# A minibinder on the helical face of orotate phosphoribosyltransferase

The surface to be covered is a largely hydrophobic stretch of orotate phosphoribosyltransferase from Gemmatimonadota. It spans a helix near each end of the chain and the loops lying between them, with charged and polar side chains around the edge. The binder is a helical protein of 89 residues.

Target sequence: MSPDGLAVIGRLGLSTIQQSGWHVDAVGGMTLGADPVSYAISYASAGLSRPLRAFTVRKEAKTHGTEKLIEGPFRSGDKVVVIEDVITTGGSALRAIEAVRAEGGTVSGVLAVVDREEGGREKLESTGVSVIALATARQIMSVLEKHGDQRP

Starting binder sequence: MSKKEREKDILFRIFLFFAAIFYLIYKARNNPEFKEEVKDLTLENFKEMKKSMIRRLRKFAKKYGFDYSDVEDILEDFFDAIEEDLRNQ

Folding the sequences together gives this model.
Amino acid sequence: MSPDGLAVIGRLGLSTIQQSGWHVDAVGGMTLGADPVSYAISYASAGLSRPLRAFTVRKEAKTHGTEKLIEGPFRSGDKVVVIEDVITTGGSALRAIEAVRAEGGTVSGVLAVVDREEGGREKLESTGVSVIALATARQIMSVLEKHGDQRP
Amino acid sequence: MSKKEREKDILFRIFLFFAAIFYLIYKARNNPEFKEEVKDLTLENFKEMKKSMIRRLRKFAKKYGFDYSDVEDILEDFFDAIEEDLRNQ
């Protein structure tokens, strides 16, 4: 990933969260796809009076009594935005939501970079969770239609 | 999911993520609320970003043995649209 591209994602993601009305202490999602986006948003927030912390959700817990799925600066009581790079079925986001709740956090919403429009947003919303996607597959492809479509 | 299907899905996800970056740059440049967030982007920086991403896509496609030409063509059309907008600023 180009540093400039990741920086753009971080700034736009932060701006979207700020405009959402969501109350947020931390951002994070399932490793590995969410991690660069979560870190980019956290980095962009460094100048705020209360910067956003970034955490990671593991696929599998470690093997002993401190076996938490969440790594990084997450605290019980945090209000969280769950991060996805690409939503497909919504399963990855649901796993992250479950992990956050199990560790005492609350989920203000899900922020995705891309919604593939394959039902994942609807599945998440059906559980009562708010979802914002920065882009949909249709929106992305519409730029190509605007510049390449030659139909009379 | 078979190995071939998993690799195809991974590549499509990577394609969508790269395409989303360029779409969001395009959207942000045309929206006063977000224009500040992309103010540092120049035609030169964008061209360097494009070269790097195309090289990565080709490398990834070669590693997994899939035909990247259709994906590359779609990305190039996307790049051309953004370059045209940057040039006209």

All structures and effects described here come from computation, and none from experiment. Each trial makes two substitutions in the reference, the best design so far, which at first is the starting binder.

## The target's first helix and neighboring loops

What follows from I to G at position 21 and R to K at position 56? Predicted binding is about the same, so the reference stands. The binder's I21 rests against the target's M1, G5 and I9, whereas glycine only grazes M1 and I9. On the second helix, K56 turns a faint contact with target M1 into a hydrogen bond to its backbone. The loss and gain may offset each other, or both may be minor.

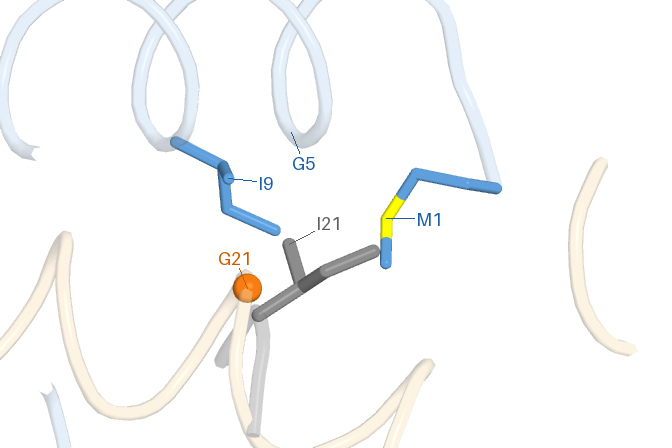
I to G at position 21 beside target M1, G5 and I9, with the old side chain gray, the new one orange and the target's residues blue. Only one of the repeated predictions is pictured each time, with dashes for its possible hydrogen bonds; the text follows the consensus of the predictions, so the two can differ.

How does the binder fare with R to Q at position 13 and F to E at position 78? It is a poorer predicted binder, and neither substitution is kept. Neutral Q13 loses the salt bridge to target D85, though it contacts V86, T88 and R116. E78 hydrogen-bonds to target H147 but gives up the phenylalanine's hold on I140, V143 and L144. Replacing a ring with a charge beside that hydrophobic patch is a plausible cost, although the two effects are not separated.

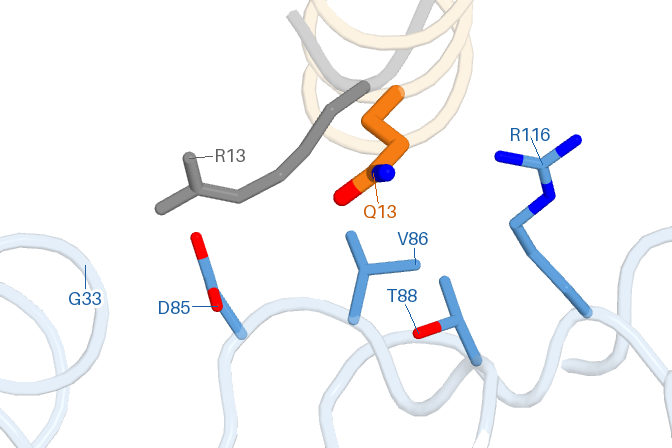
R to Q at position 13, with target D85, V86, T88 and R116.

What about A to G at position 20 and E to P at position 84? Predicted binding hardly moves, and the reference stays. The binder's A20 only brushes target V113, V114 and I140, and glycine still brushes the last two. P84 loses a faint contact with target H147. Both substitutions can destabilize a helix, but neither removes much interface.

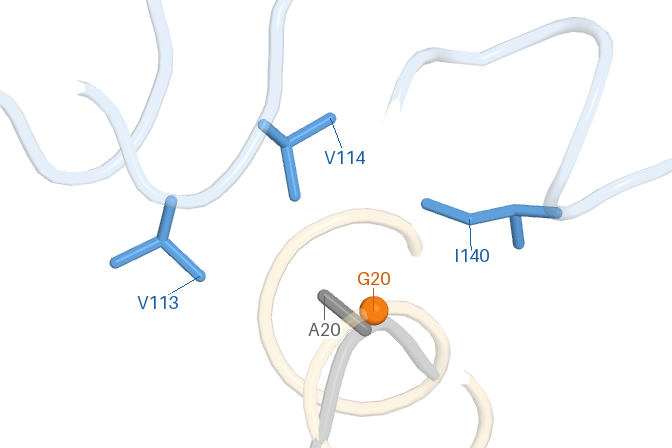
A to G at position 20, near target V113, V114 and I140.

## Along the target's last helix

What do V to I at position 71 and D to E at position 85 do? They give a better predicted binder, which becomes the reference. Both lie on the binder's third helix, where position 71 has no lasting target contact in either form. The longer E85 just reaches target H147, which the aspartate does not. So small a contact explains little, and glutamate's greater helix propensity may contribute.

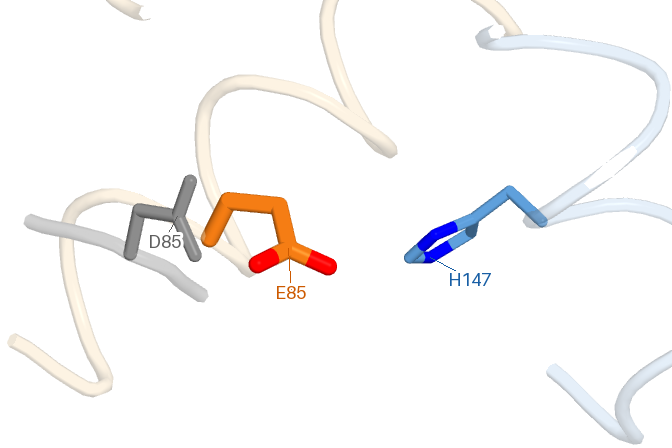
D to E at binder position 85, beside target H147.

Next, what comes of F to V at position 15 and L to I at position 24? The result is a poorer predicted binder and is set aside. The binder's F15 lies against target M141, which the shorter valine does not reach. I24 keeps leucine's contact with target L134 and adds I9 and A135, while binder E33 loses its hydrogen bond to target Q19. The extra contacts evidently do not compensate, and both new residues are beta-branched, a shape less suited to a helix.

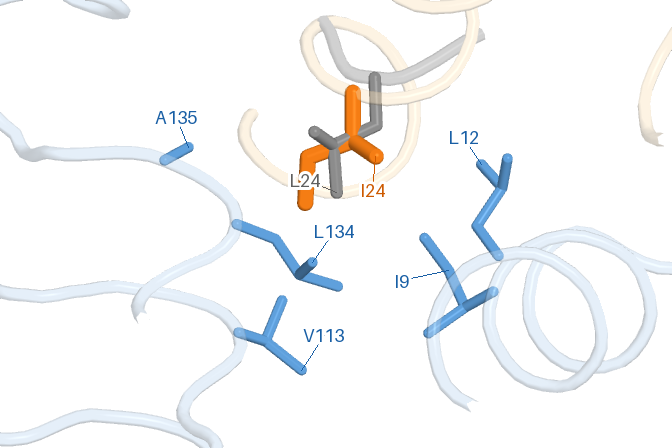
L to I at position 24, among target I9, L12, V113, L134 and A135.

And L to V at position 16 with S to N at position 52? This is a far poorer predicted binder, so the reference is unchanged. The binder's L16 spans target R116, A137 and I140, whereas valine reaches only V114. The salt bridge from binder D9 to target R116 also disappears. Position 52 stays clear of the target, which makes the shortened side chain at 16 the likelier cause.

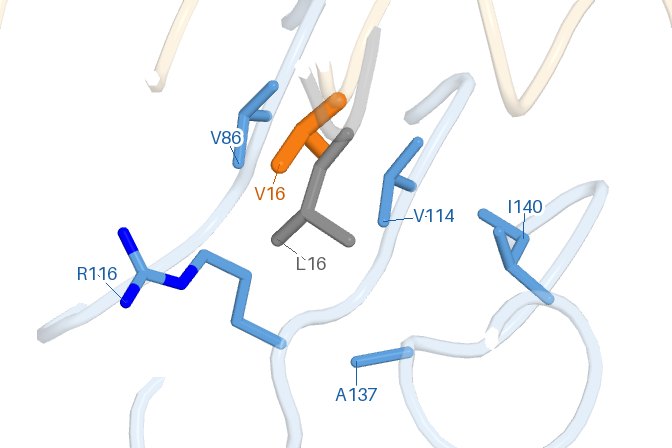
L to V at position 16, with target V114, R116, A137 and I140.

What happens with Y to W at position 23 and F to I at position 78? The design is a far poorer predicted binder and is dropped. In the reference, Y23 on the first helix covers target A135, Q139, I140 and V143, while F78 on the third covers I140, V143 and L144. The variant cannot be placed reliably on the target, so its contacts are unknown. Enlarging one ring and removing the other may spoil their shared fit.

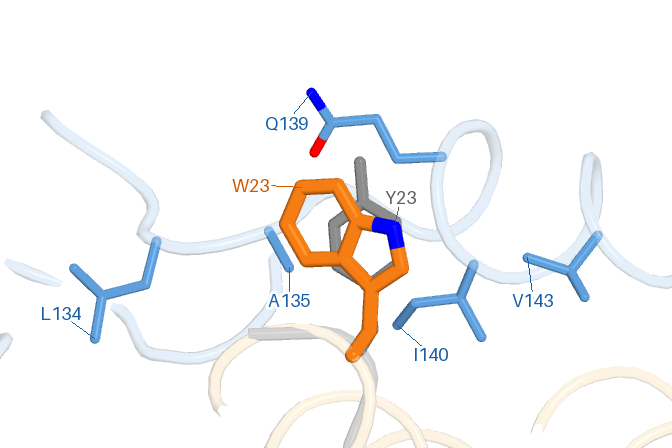
Y to W at position 23, with target A135, Q139, I140 and V143.

How do Y to V at position 23 and A to E at position 81 compare with the reference? They make a far poorer predicted binder and are discarded. Valine is much too short to cover the tyrosine's patch, and glutamate puts a long, charged side chain where alanine sits against target H147. Either could matter, but there is no dependable model of the complex to consult.

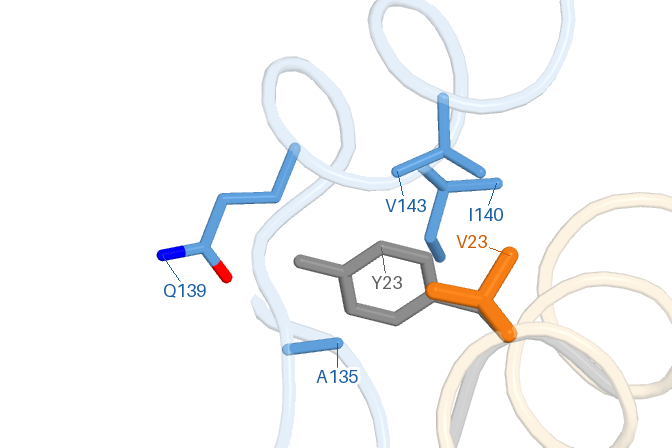
Y to V at position 23, with target A135, Q139, I140 and V143.

## The rim and the aromatic patch

What is the effect of E to V at position 33 and M to F at position 49? A poorer predicted binder results, leaving the reference in place. In the binder's loop, valine loses the hydrogen bond that E33 makes to target Q19. On the second helix, F49 contacts target S2 and G5 in place of methionine's D4. The lost polar contact or a rigid ring at this edge could be responsible.

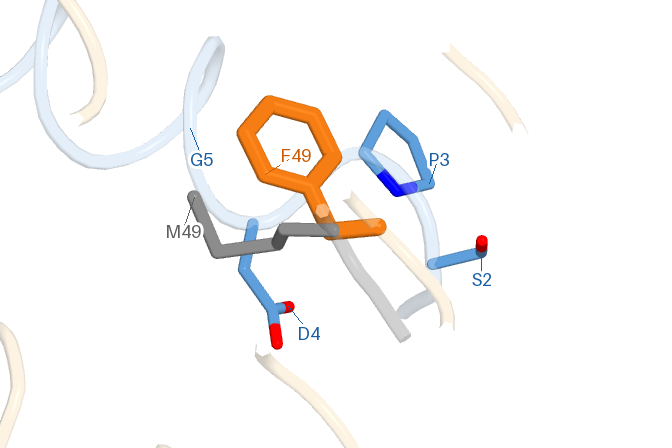
M to F at position 49, near target S2, P3, D4 and G5.

What about R to K at position 56 together with I to R at position 74? The pair yields a better predicted binder and is carried forward. K56 loses the arginine's slight contact with target M1, and R74 only skims target L144, as isoleucine does. These contacts do not explain the gain. Arginine may suit a mostly exposed position better, but the trial does not isolate it.

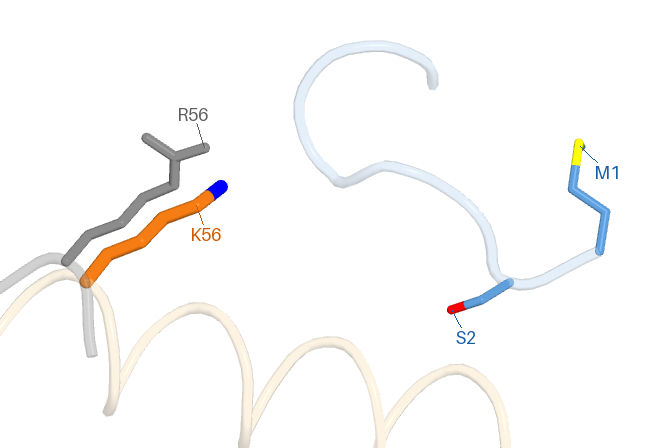
R to K at position 56, near target M1 and S2.

Where do A to F at position 19 and Y to N at position 23 lead? They lead to a far poorer predicted binder, which is not kept. The binder's A19 sits just within reach of target I140, where a ring might crowd the interface. Asparagine is polar and too small to replace tyrosine across target A135, Q139 and V143. With no trustworthy placement of the variant, both explanations remain inferences.

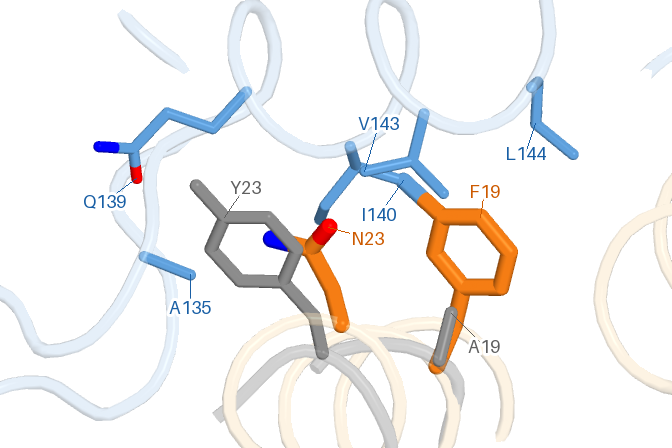
Y to N at position 23 and A to F at position 19, with target A135, Q139, I140, V143 and L144.

What changes with A to V at position 28 and E to Y at position 37? Predicted binding stays about level, and the reference is retained. V28 makes only light contact with target V8 and L12. Y37 lies against target A7 and R11 but lacks the backbone hydrogen bond between E37 and R11, while binder E33 gains a salt bridge to that arginine. The loop seems able to trade one set of contacts for another.

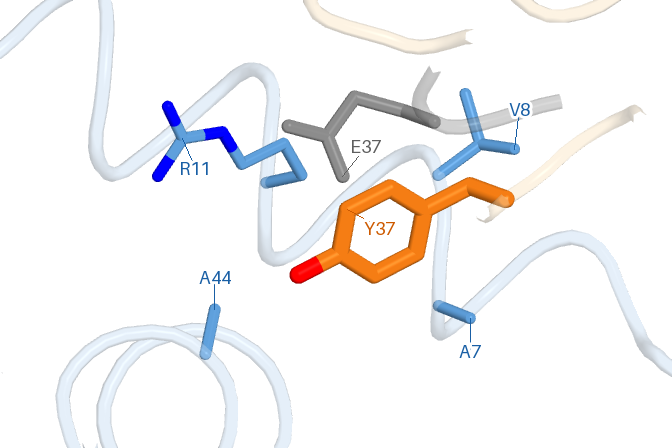
E to Y at position 37, with the old binder laid onto the new pose beside target A7, V8 and R11.

How does the design respond to Y to V at position 23 and F to M at position 78? It becomes a far poorer predicted binder and is rejected. Both rings facing target V143 are gone, and the model no longer settles on a convincing complex. Methionine preserves hydrophobicity but not a flat ring. The failure of V23 with two different partners points toward the missing tyrosine, without clearing M78.

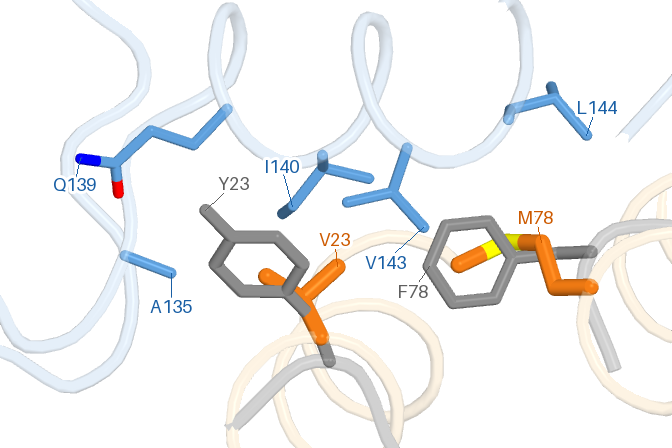
Y to V at position 23 and F to M at position 78, with target A135, Q139, I140, V143 and L144.

## The two ends of the target chain

What follows from I to V at position 82 and E to I at position 85? The variant is neither a better nor a poorer predicted binder, so the reference holds. V82 has a weaker contact with target V143. In the current reference, binder E85 forms a salt bridge to target K146 and a hydrogen bond to H147, whereas I85 simply leans on H147. Those polar links appear dispensable, perhaps because they are exposed to water.

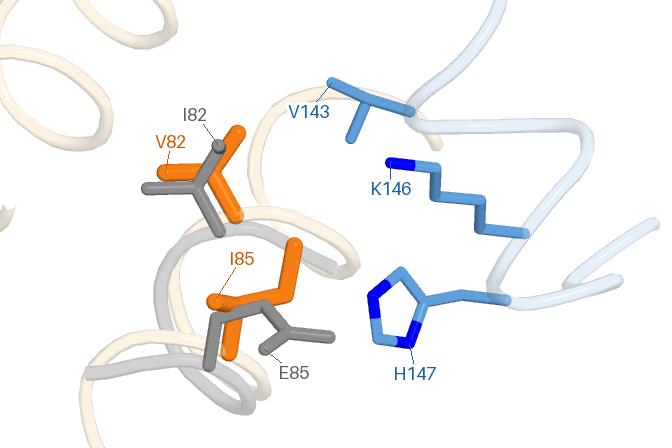
E to I at position 85 and I to V at position 82, beside target V143, K146 and H147.

What do R to K at position 13 and L to I at position 41 bring? This is a better predicted binder, and it takes over as the reference. K13 keeps the contact with target V86 and loses the salt bridge to target D85, but it also ends the arginine's close approach to the like-charged target R116. In the loop, I41 settles against target P3, where leucine only brushes V8, and binder V38 gains contact with target L12. Reduced repulsion and a closer loop fit may both help.

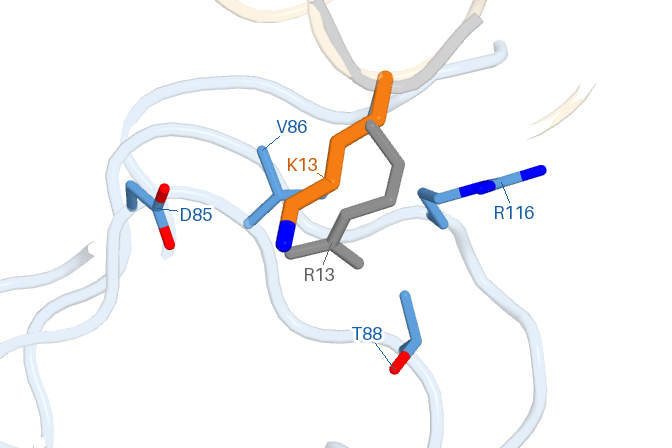
R to K at position 13, with target D85, V86, T88 and R116.

And N to S at position 45 with M to F at position 49? The outcome is a poorer predicted binder, and both are left behind. Serine loses the contact that binder N45 makes with target P3. F49 meets target D4, in place of methionine's light touch on P3 and G5. Both designs carrying F49 fare worse, suggesting that a ring suits this edge badly, though each also loses a contact through its other substitution.

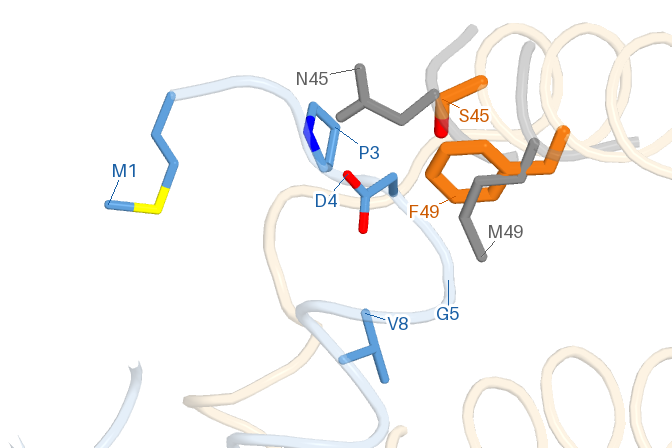
M to F at position 49 and N to S at position 45, near target M1, P3, D4 and G5.

What results from A to F at position 28 and R to T at position 74? The design is a poorer predicted binder and does not replace the reference. F28 presses more fully on target L12, but binder F34 loses target Q19 and binder E37 loses its backbone hydrogen bond to target R11. T74 grazes target L144, where arginine grazes M141 and R151. The new ring may displace the loop, although the loss of R74 could also matter.

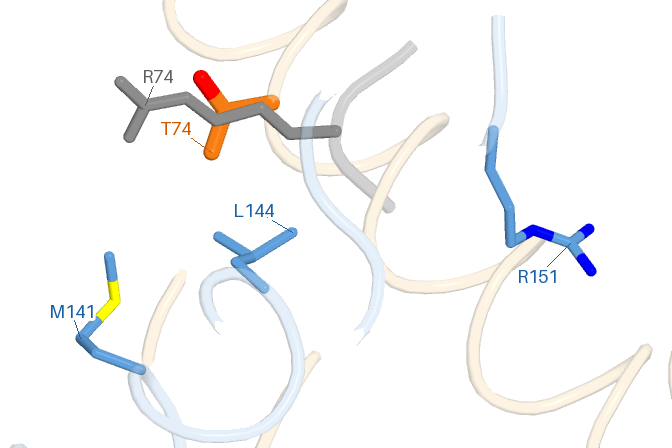
R to T at position 74, near target M141, L144 and R151.

## The complete interface

The best design comes from trial 15 and is a far better predicted binder than the start, with a confidently modelled interface. It carries K13, I41, K56, I71, R74 and E85.

Final binder sequence: MSKKEREKDILFKIFLFFAAIFYLIYKARNNPEFKEEVKDITLENFKEMKKSMIRKLRKFAKKYGFDYSDIEDRLEDFFDAIEEELRNQ

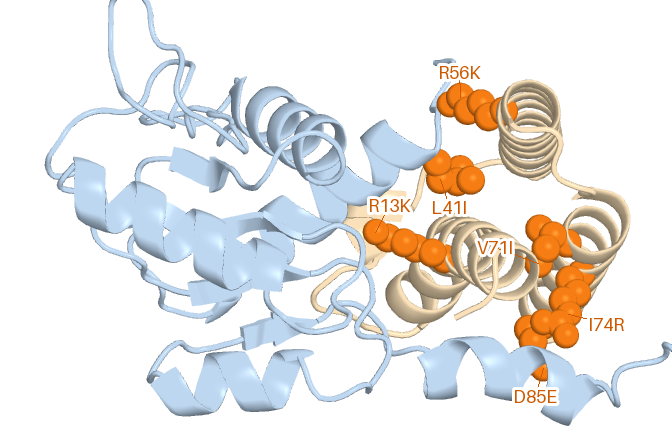
The final complex, with the target pale blue, the binder pale orange and the side chains that differ from the start as orange spheres.

The predictions favor preserving the hydrophobic center. That means tyrosine at binder position 23 against target A135, Q139 and V143, phenylalanine at 78 against I140, V143 and L144, and a side chain with leucine's reach at 16 across V114, R116, A137 and I140. Binder F15 on target M141 also looks worth keeping. Binder F12, F17 and F34, and the salt bridge from binder D9 to target R116, feature in the final interface but are never varied.

Around that center, the predictions favor lysine at 13 paired with isoleucine at 41, and polar residues at 33 and 45 facing target Q19 and P3. The gains come from modest changes at the margins, while positions 37 and 85 accept quite different chemistry. The predictions argue against replacing Y23, shortening L16, putting a charge at 78, or adding rings at 28 and 49. Because every trial pairs two substitutions, these single-position preferences remain inferences.